Mutational analysis of a minibinder against a nuclear transport factor 2 family protein

The target is a nuclear transport factor 2 family protein from Alphaproteobacteria.

Target sequence: MRAEEYEARLRDAMLRGAVTELDELLSDDLIFTNQDGMRLSKSDDLAAHASGMLKIHTLDNCGAPEFRHLADATVVRIETEVTGSFDGQPFSGFFAYTRIWHREDERWKIIAGHCSPVTSGR

Starting binder sequence: RRRLEVAIRRVEVRGREHYVAVARIVDEDDGEPTIHLFVQPADSGLSEAEVRERHAELVERAERRRRR

Structure prediction before any mutation:
């Protein structure tokens, strides 16, 4: 699996709010835990983007991503500086993501993810 | 002192309606507003008004724990 290419497609889709591309990159069995500990399904995640409430303006990787390659999965850990808006109100923050890409029907899809805020203190 | 603002929209994705809510808390003691995202299916039995009220309660509870 070319994890860097899939991660780049995900980043581009998030920046564009491209629900159709996100639909292709997310498994129907997605389990995602957001920064508030809320469990989101695939349709929940797509809804956040499709509603226009969440707009992502920048996604800047903080250092190199980490990969762990398994037989039918790849685990990715990455830290990202995010800027965007919620309902037109600007926000910015630092987040650590863990994502699991899983092989499905000759494609790779995110089946699990977790987002944690990174404290600004050291 | 603090202001709680909740915005909510309804959107359909993949044949299922969802409420997407954003709560924003502006606190003069904290230079950055606190933002919470809440998404739930619209077929949960709650009206938009009930979703808004529930989200506001959850956010206020979380903020009380923070002030501790």
């Amino acid at each position: 699996m070319r994890a860097e290419e899939y991660e780049a497609r995900l980043r581009d889709a998030m920046l564009r709010g491209a629900v159709t591309e996100l639909d292709e990159l997310l498994s129907d069995d997605l389990i995602f835990t957001n920064q508030d500990g809320m469990r989101l399904s695939k349709s929940d995640d797509l809804a956040a983007h499709a509603s226009g409430m969440l707009k992502i303006h920048t996604l800047d990787n903080c250092g190199a991503p980490e990969f762990r390659h398994l037989a039918d999965a790849t685990v990715v850990r990455i830290e990202t500086e995010v800027t965007g808006s919620f309902d037109g109100q600007p926000f910015s923050g630092f987040f650590a993501y863990t994502r699991i890409w899983h092989r499905e029907d000759e494609r790779w899809k995110i089946i699990a993810g977790h987002c944690s805020p990174v404290t600004s203190g050291r | 002192r603090r202001r709680l603002e909740v915005a909510i929209r309804r959107v359909e994705v993949r044949g299922r309606e969802h409420y997407v809510a954003v709560a924003r808390i502006v606190d003069e003691d904290d230079g950055e507003p606190t933002i919470h995202l809440f998404v739930q299916p619209a077929d949960s039995g709650l009206s938009e008004a009930e979703v808004r009220e529930r989200h506001a309660e959850l956010v206020e509870r979380a903020e009380r724990r923070r002030r501790r």

All structures and outcomes here are computed predictions, and none has been tested experimentally.

Trial 1 introduces p.His18Phe/p.Ile35Val into the binder. His18, on strand 2, hydrogen-bonds to target Ser43 and Asp44 and touches Ala47, while Ile35, on strand 3, rests against target Phe86. The pair seems to leave predicted affinity about intact, and the starting design remains the current lead. Phe18 keeps contact with Ser43 and Ala47 without the hydrogen bonds, and Val35 still reaches Phe86. New contacts elsewhere, including a hydrogen bond from binder Arg24 to target Gln89, may offset the loss.

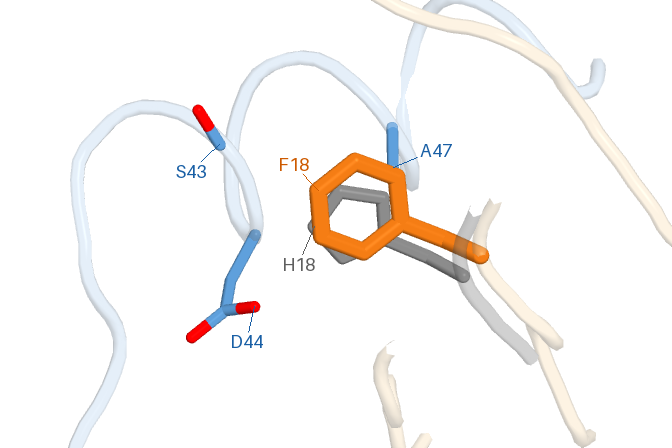
p.His18Phe beside target Ser43, Asp44 and Ala47, with the old side chain gray, the new one orange and target residues blue. Here and below, any dashes link polar atoms that lie close in one sampled model; the discussion ignores those that don't recur across predictions.

Trial 2 examines p.Arg68Gln at the binder's C terminus, where the arginine has no persistent target contact. The predicted call is essentially no change in binding, and the mutation is not kept. Gln68 also stays clear of the target, which probably explains why the lost charge matters little.

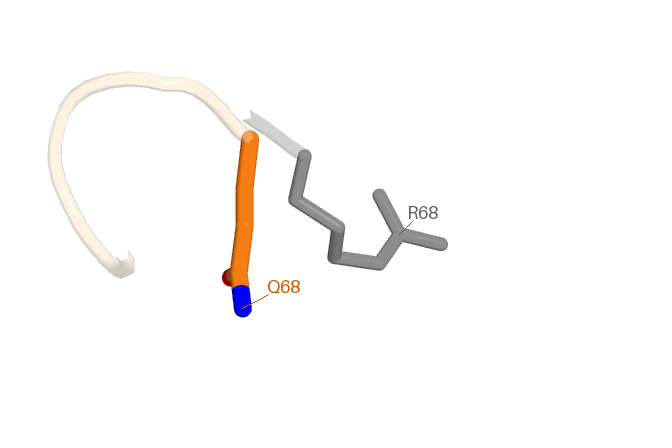
p.Arg68Gln, with the old binder overlaid on the new pose and no target residue near enough to draw.

Trial 3 is p.Arg14Ala/p.Val22Ser. Arg14, in a loop, forms salt bridges with target Asp23 and Asp28 and lies against Lys42 and Leu46. Val22, on strand 2, touches target Met53 and Phe86. If both are replaced, the predicted verdict is impaired binding, so the current lead stands. The variant cannot be placed reliably on the target. Losing the salt bridges and putting a hydroxyl against nonpolar residues are both plausible causes.

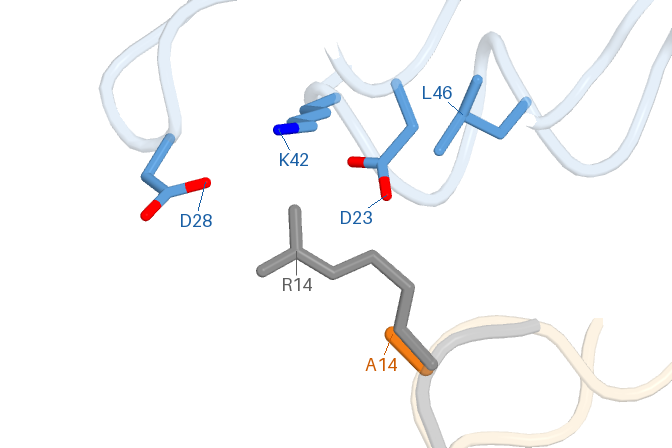
p.Arg14Ala with target Asp23, Asp28, Lys42 and Leu46.

Trial 4 combines p.Arg24Gln/p.Leu37Val/p.Phe38Leu. Arg24, on strand 2, touches target Gln89, while Leu37 and Phe38, on strand 3, meet target Phe86 and Met38, respectively. The modeled interaction gains greatly in strength, and this variant becomes the current lead. Gln24 lies against Phe86 and hydrogen-bonds to the backbone of target Pro90, Val37 makes a backbone hydrogen bond to target Asn34, and Leu38 retains Met38. Binder Ala7, Val22 and Pro33 also gain target Phe86, Leu54 and Phe91, respectively. The smaller side chains may let the sheet settle better onto this hydrophobic patch, although this trial cannot apportion the credit.

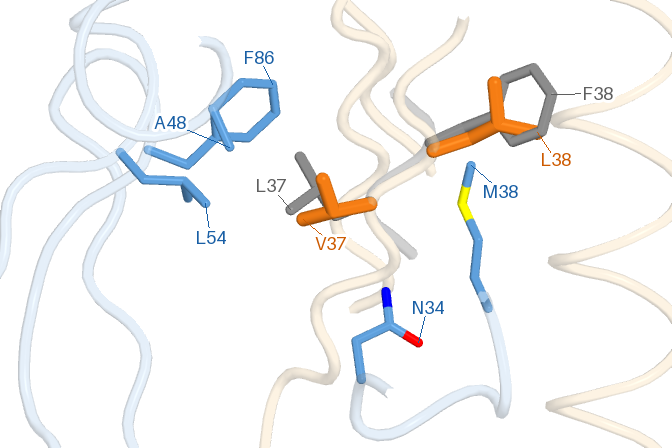
p.Leu37Val/p.Phe38Leu with target Asn34, Met38, Ala48, Leu54 and Phe86.

Trial 5 is p.Arg16Thr/p.Glu32Asn/p.Val37Ser. Arg16 grazes target Ser43, Glu32 hydrogen-bonds from a loop to target Ser92, and Val37 has its backbone bond to Asn34. This form is predicted to grip the target far less tightly and is discarded. Thr16 has no lasting contact, Asn32 still bonds to Ser92, and the backbone bond at position 37 shifts to target Asp36. Binder Gln24 loses its bond to Pro90. Serine may support strand 3 less well than valine, though the other mutations could contribute.

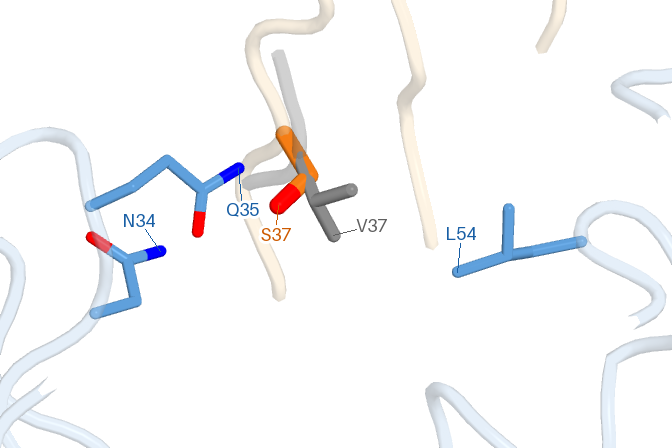
p.Val37Ser with target Asn34, Gln35 and Leu54.

Trial 6 models p.Val11Ile/p.Ala62Gly. Val11, on strand 1, sits against Ala50 and Ser51 of a target helix, and Ala62, in the binder's helix, only brushes target Asp36. The pair appears to impair predicted binding and is not retained. Ile11 adds target Ala47 to its neighbors and Gly62 stays marginal, so the contacts do not explain the decline. Glycine may destabilize the binder's helix, or isoleucine may fit less comfortably.

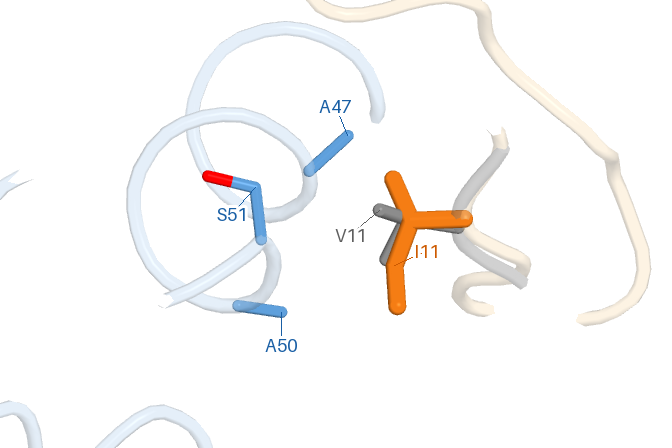
p.Val11Ile with target Ala47, Ala50 and Ser51.

Trial 7 is p.Val13Tyr/p.His18Phe. Val13, on strand 1, touches target Leu46 and Ala47, while His18 bonds to Ser43 and touches Asp44 and Ala47. The mutations seem to diminish predicted affinity sharply and are dropped. No dependable binding pose emerges. Because Phe18 is tolerated in trial 1, albeit in another background, the likelier cause is a tyrosine too large to lie against the target helix.

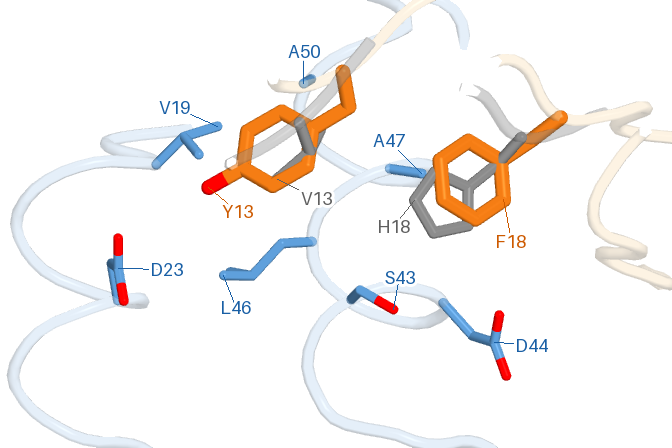
p.Val13Tyr/p.His18Phe with target residues including Ser43, Asp44, Leu46 and Ala47.

Trial 8 examines p.Glu5Tyr/p.Ala7Leu/p.Arg14Trp. On strand 1, Glu5 skims target Phe86 and Gln89, and Ala7 touches Phe86. Arg14 holds its salt bridges to target Asp23 and Asp28. The predicted call is much reduced binding, leaving the current lead in place. Tyr5 reaches Phe86, Leu7 reaches Met53 and Phe86, and Trp14 lies against Asp23, Lys42 and Leu46. The added hydrophobic contact may fail to repay the lost salt bridges, a reading consistent with trial 3.

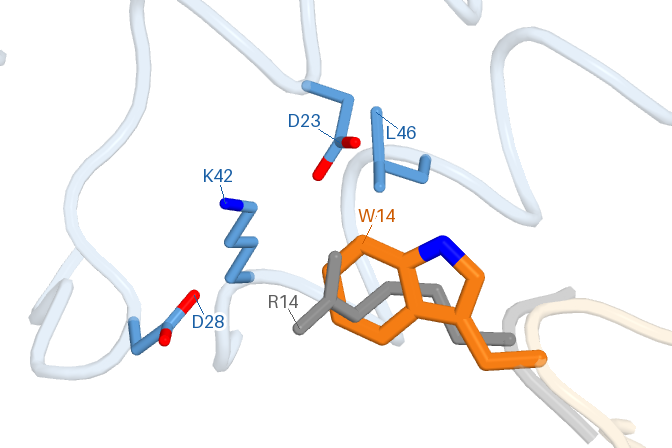
p.Arg14Trp with target Asp23, Asp28, Lys42 and Leu46.

Trial 9 is p.Val22Phe/p.His36Asn. Val22 nestles among target Met53, Leu54 and Phe86, and His36, on strand 3, hydrogen-bonds to target Asp36. If the pair is introduced, the predicted verdict is severe impairment, and neither mutation is kept. The model finds no convincing placement. Phenylalanine may overfill a space suited to valine, and the shorter asparagine may serve Asp36 poorly.

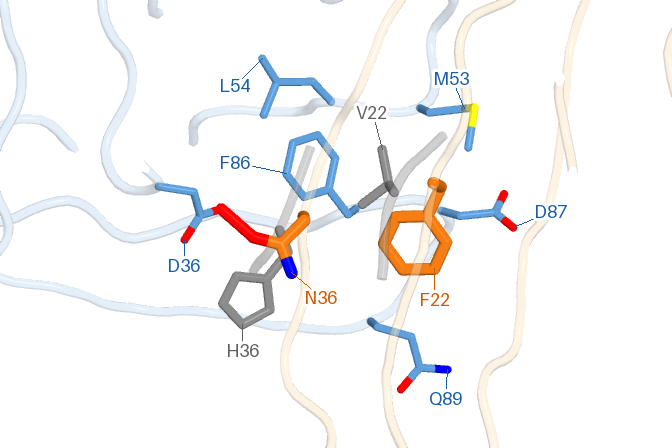
p.Val22Phe/p.His36Asn with target residues including Asp36, Met53, Leu54 and Phe86.

Trial 10 pairs p.Arg9Asp/p.Ile35Phe. Arg9, on strand 1, bonds to the backbone of target Ser51 and lies along Met53. Ile35 touches target Leu54 and Phe91 and makes a backbone hydrogen bond to Gln35. The modeled interaction loses much of its strength against the current lead, which stays. The variant's pose is uncertain. Aspartate cannot donate the bond to Ser51 and may be repelled by target Asp87, while Phe35 may crowd its neighbors.

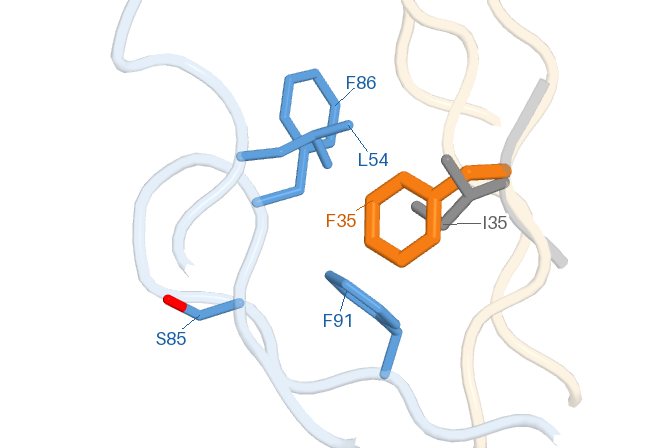
p.Ile35Phe, overlaid on the earlier design's pose, with target Leu54, Ser85, Phe86 and Phe91.

Trial 11 is p.Leu38Phe/p.Pro41Tyr, both on strand 3. Leu38 touches target Met38, and Pro41 lies at the fringe of target Asp44. This form is expected to hold the target much less tightly and is set aside. Phe38 still meets Met38, Tyr41 only grazes target Ser41, Ser43 and Asp44, and binder His18 loses contact with Asp44. These small shifts do not readily account for so large a drop.

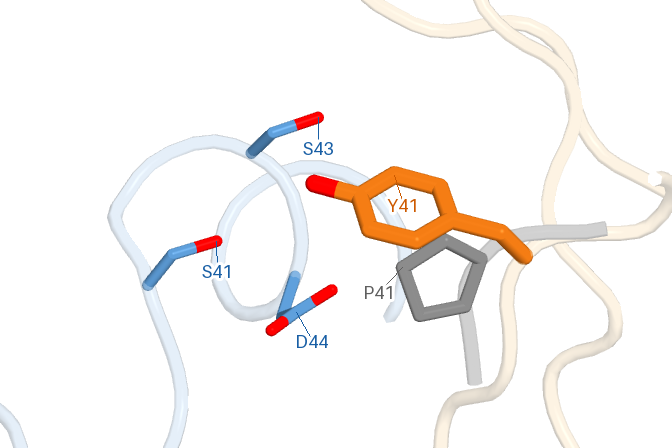
p.Pro41Tyr with target Ser41, Ser43 and Asp44.

Trial 12 models p.Ala7Tyr/p.Arg9Trp/p.Gln24Phe. Ala7 and Gln24 touch target Phe86, Arg9 lies along Met53, and Arg9 and Gln24 bond to the backbone of target Ser51 and Pro90, respectively. The set appears to impair predicted binding heavily and is rejected. No trustworthy pose is obtained. The aromatic rings probably crowd the region around Met53 and Phe86, and Phe24 has no side-chain donor for Pro90.

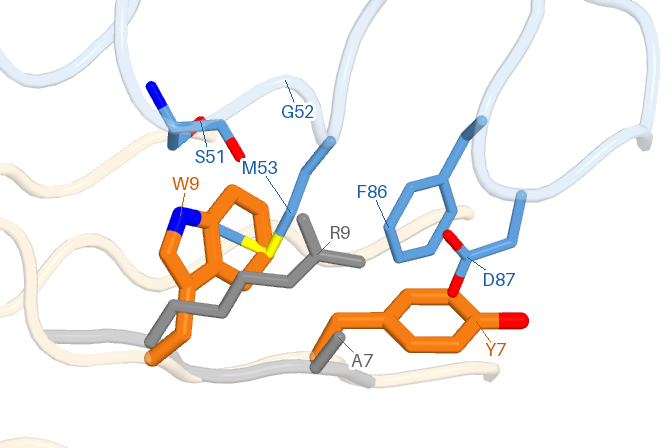
p.Arg9Trp/p.Ala7Tyr, overlaid on the earlier design's pose, with target Ser51, Gly52, Met53, Phe86 and Asp87.

Trial 13 is p.Val37Leu, which restores the starting residue where valine makes a backbone bond to target Asn34. The mutation seems to enhance predicted affinity, and the variant becomes the current lead. Leu37 now reaches target Ala48, although the Asn34 bond and the contact between binder His18 and target Asp44 are gone. The longer nonpolar side chain probably fills this space better. This also suggests that the gain in trial 4 comes from the other two mutations.

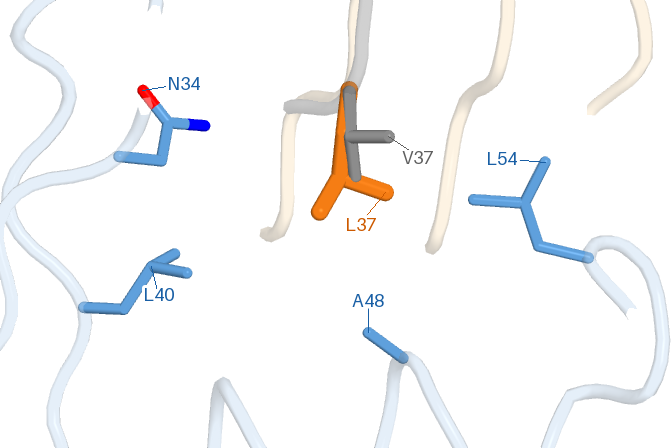
p.Val37Leu with target Asn34, Leu40, Ala48 and Leu54.

Trial 14 examines p.Leu37His/p.Arg65Ser. Leu37 rests on target Ala48, and Arg65, in the binder's helix, has only glancing contact with target Asp36. The predicted call is greatly reduced binding, so neither is carried forward. The complex is not modeled with confidence. A polar ring probably suits the nonpolar surroundings of position 37 poorly, echoing the serine in trial 5, though losing a positive charge near Asp36 could also matter.

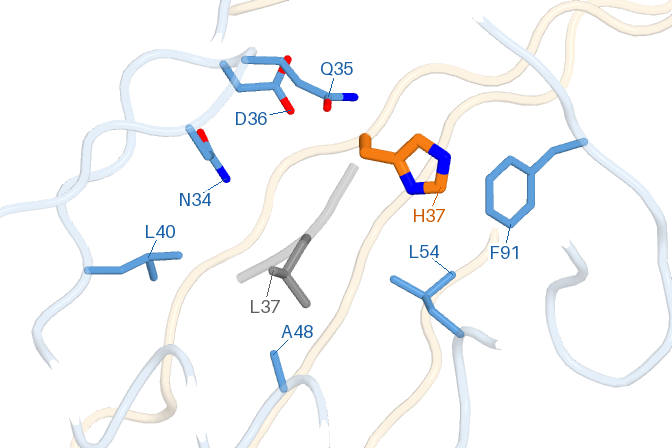
p.Leu37His, overlaid on the earlier design's pose, with target residues including Leu40, Ala48, Leu54 and Phe91.

Trial 15 tests p.Leu38Phe alone, replacing the leucine that touches target Met38. If it is introduced, the predicted verdict is a large impairment, and Leu38 stays. Phe38 keeps the Met38 contact, but binder Gln24 loses its bond to target Pro90. The rigid ring may shift how the sheet sits on the target. This isolated comparison points to position 38 as a major contributor to both the gain in trial 4 and the loss in trial 11.

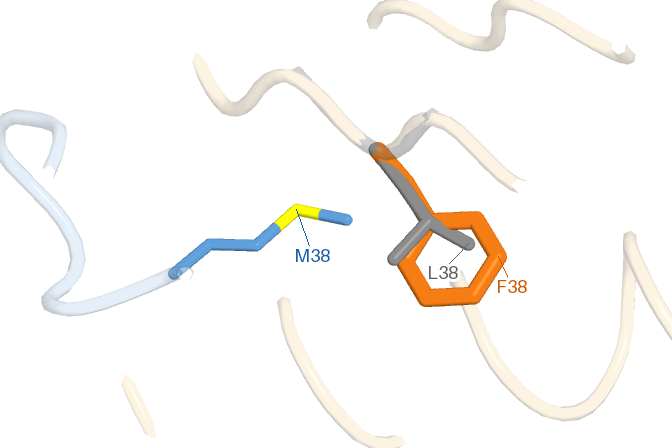
p.Leu38Phe with target Met38.

Trial 16 is p.Val13Thr/p.Pro33Gln/p.Val39Lys. Val13 touches target Ser43, Leu46 and Ala47, the loop residue Pro33 meets target Phe91, and Val39, on strand 3, contacts target Leu40 and Asp44. The computed interaction is far weaker than that of the current lead, which is retained. The binder finds no well-defined position. Each mutation puts a polar or charged group in place of a nonpolar contact, so any of them could be responsible.

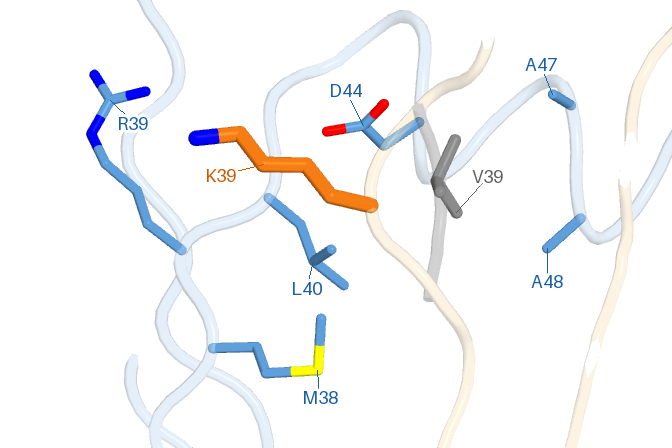
p.Val39Lys with target residues including Leu40, Asp44, Ala47 and Ala48.

Trial 17 pairs p.Arg9Lys/p.Ser44Glu. Arg9 bonds to the backbone of target Ser51 and lies along Met53, while binder Ser44, in a loop, makes no regular target contact. This form is predicted to grip the target more tightly and becomes the current lead. Lys9 preserves the arginine's interactions, and Glu44 remains away from the interface. The contacts therefore do not explain the gain, and neither mutation can be credited alone.

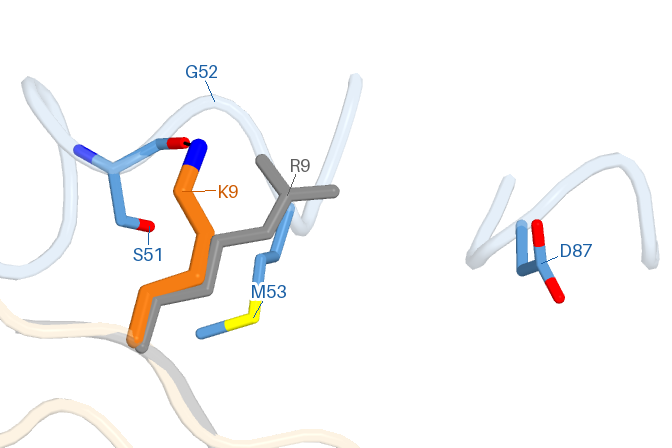
p.Arg9Lys with target Ser51, Gly52, Met53 and Asp87.

Trial 18 models p.Ile35Pro, where isoleucine sits against target Leu54 and Phe91. It appears to impair predicted binding severely and is not adopted. Pro35 touches target Phe86, Gln89, Pro90 and Phe91 but gives up Leu54. Binder Leu37 gains Phe86, while Val22 loses Leu54 and Ala7 loses Phe86. Proline, with its constrained backbone and missing amide hydrogen, probably distorts strand 3 and rearranges the hydrophobic contacts.

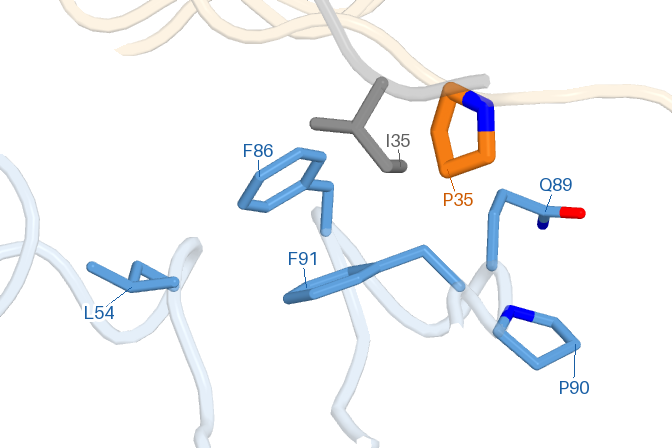
p.Ile35Pro with target Leu54, Phe86, Gln89, Pro90 and Phe91.

The best design overall is that of trial 17, which differs from the start by p.Arg9Lys/p.Arg24Gln/p.Phe38Leu/p.Ser44Glu. It is predicted to bind far better than the starting design, with a confidently modeled interface.

Final binder sequence: RRRLEVAIKRVEVRGREHYVAVAQIVDEDDGEPTIHLLVQPADEGLSEAEVRERHAELVERAERRRRR

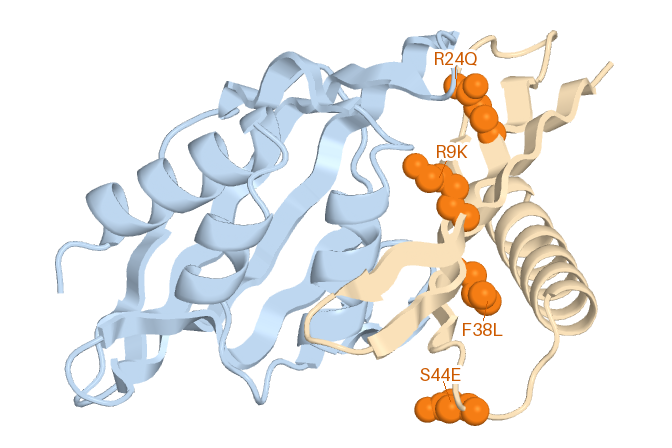
The final complex, with the target pale blue, the binder pale orange and side chains that differ from the start shown as orange spheres.

For this target, the predictions favor a binder sheet lined with small to medium nonpolar side chains. Binder Val11, Val13 and Val20 cover the target helix from Ser43 to Ser51, while Ala7, Val22, Pro33 and Ile35 cover the patch formed by target Met53, Leu54, Phe86 and Phe91. The clearest preferences are for leucine over valine at position 37, against target Ala48, and leucine over phenylalanine at position 38, against target Met38.

The favored polar contacts rest on less direct evidence, since these positions change only in combination. They are Arg14 facing target Asp23 and Asp28, a long donor such as lysine or arginine at position 9 for the Ser51 backbone, Gln24 for the Pro90 backbone, and His36 for target Asp36. His18 bonds to target Ser43 but may be replaceable, and position 68 tolerates glutamine.

The predictions disfavor phenylalanine at position 38 and proline at position 35. Combined mutations also argue against aromatic rings at positions 7, 9, 13, 22, 24 and 35, polar residues at positions 13, 22, 33, 37 and 39, and removal of the charge at position 14. Close fit appears to matter more than added bulk or extra contacts.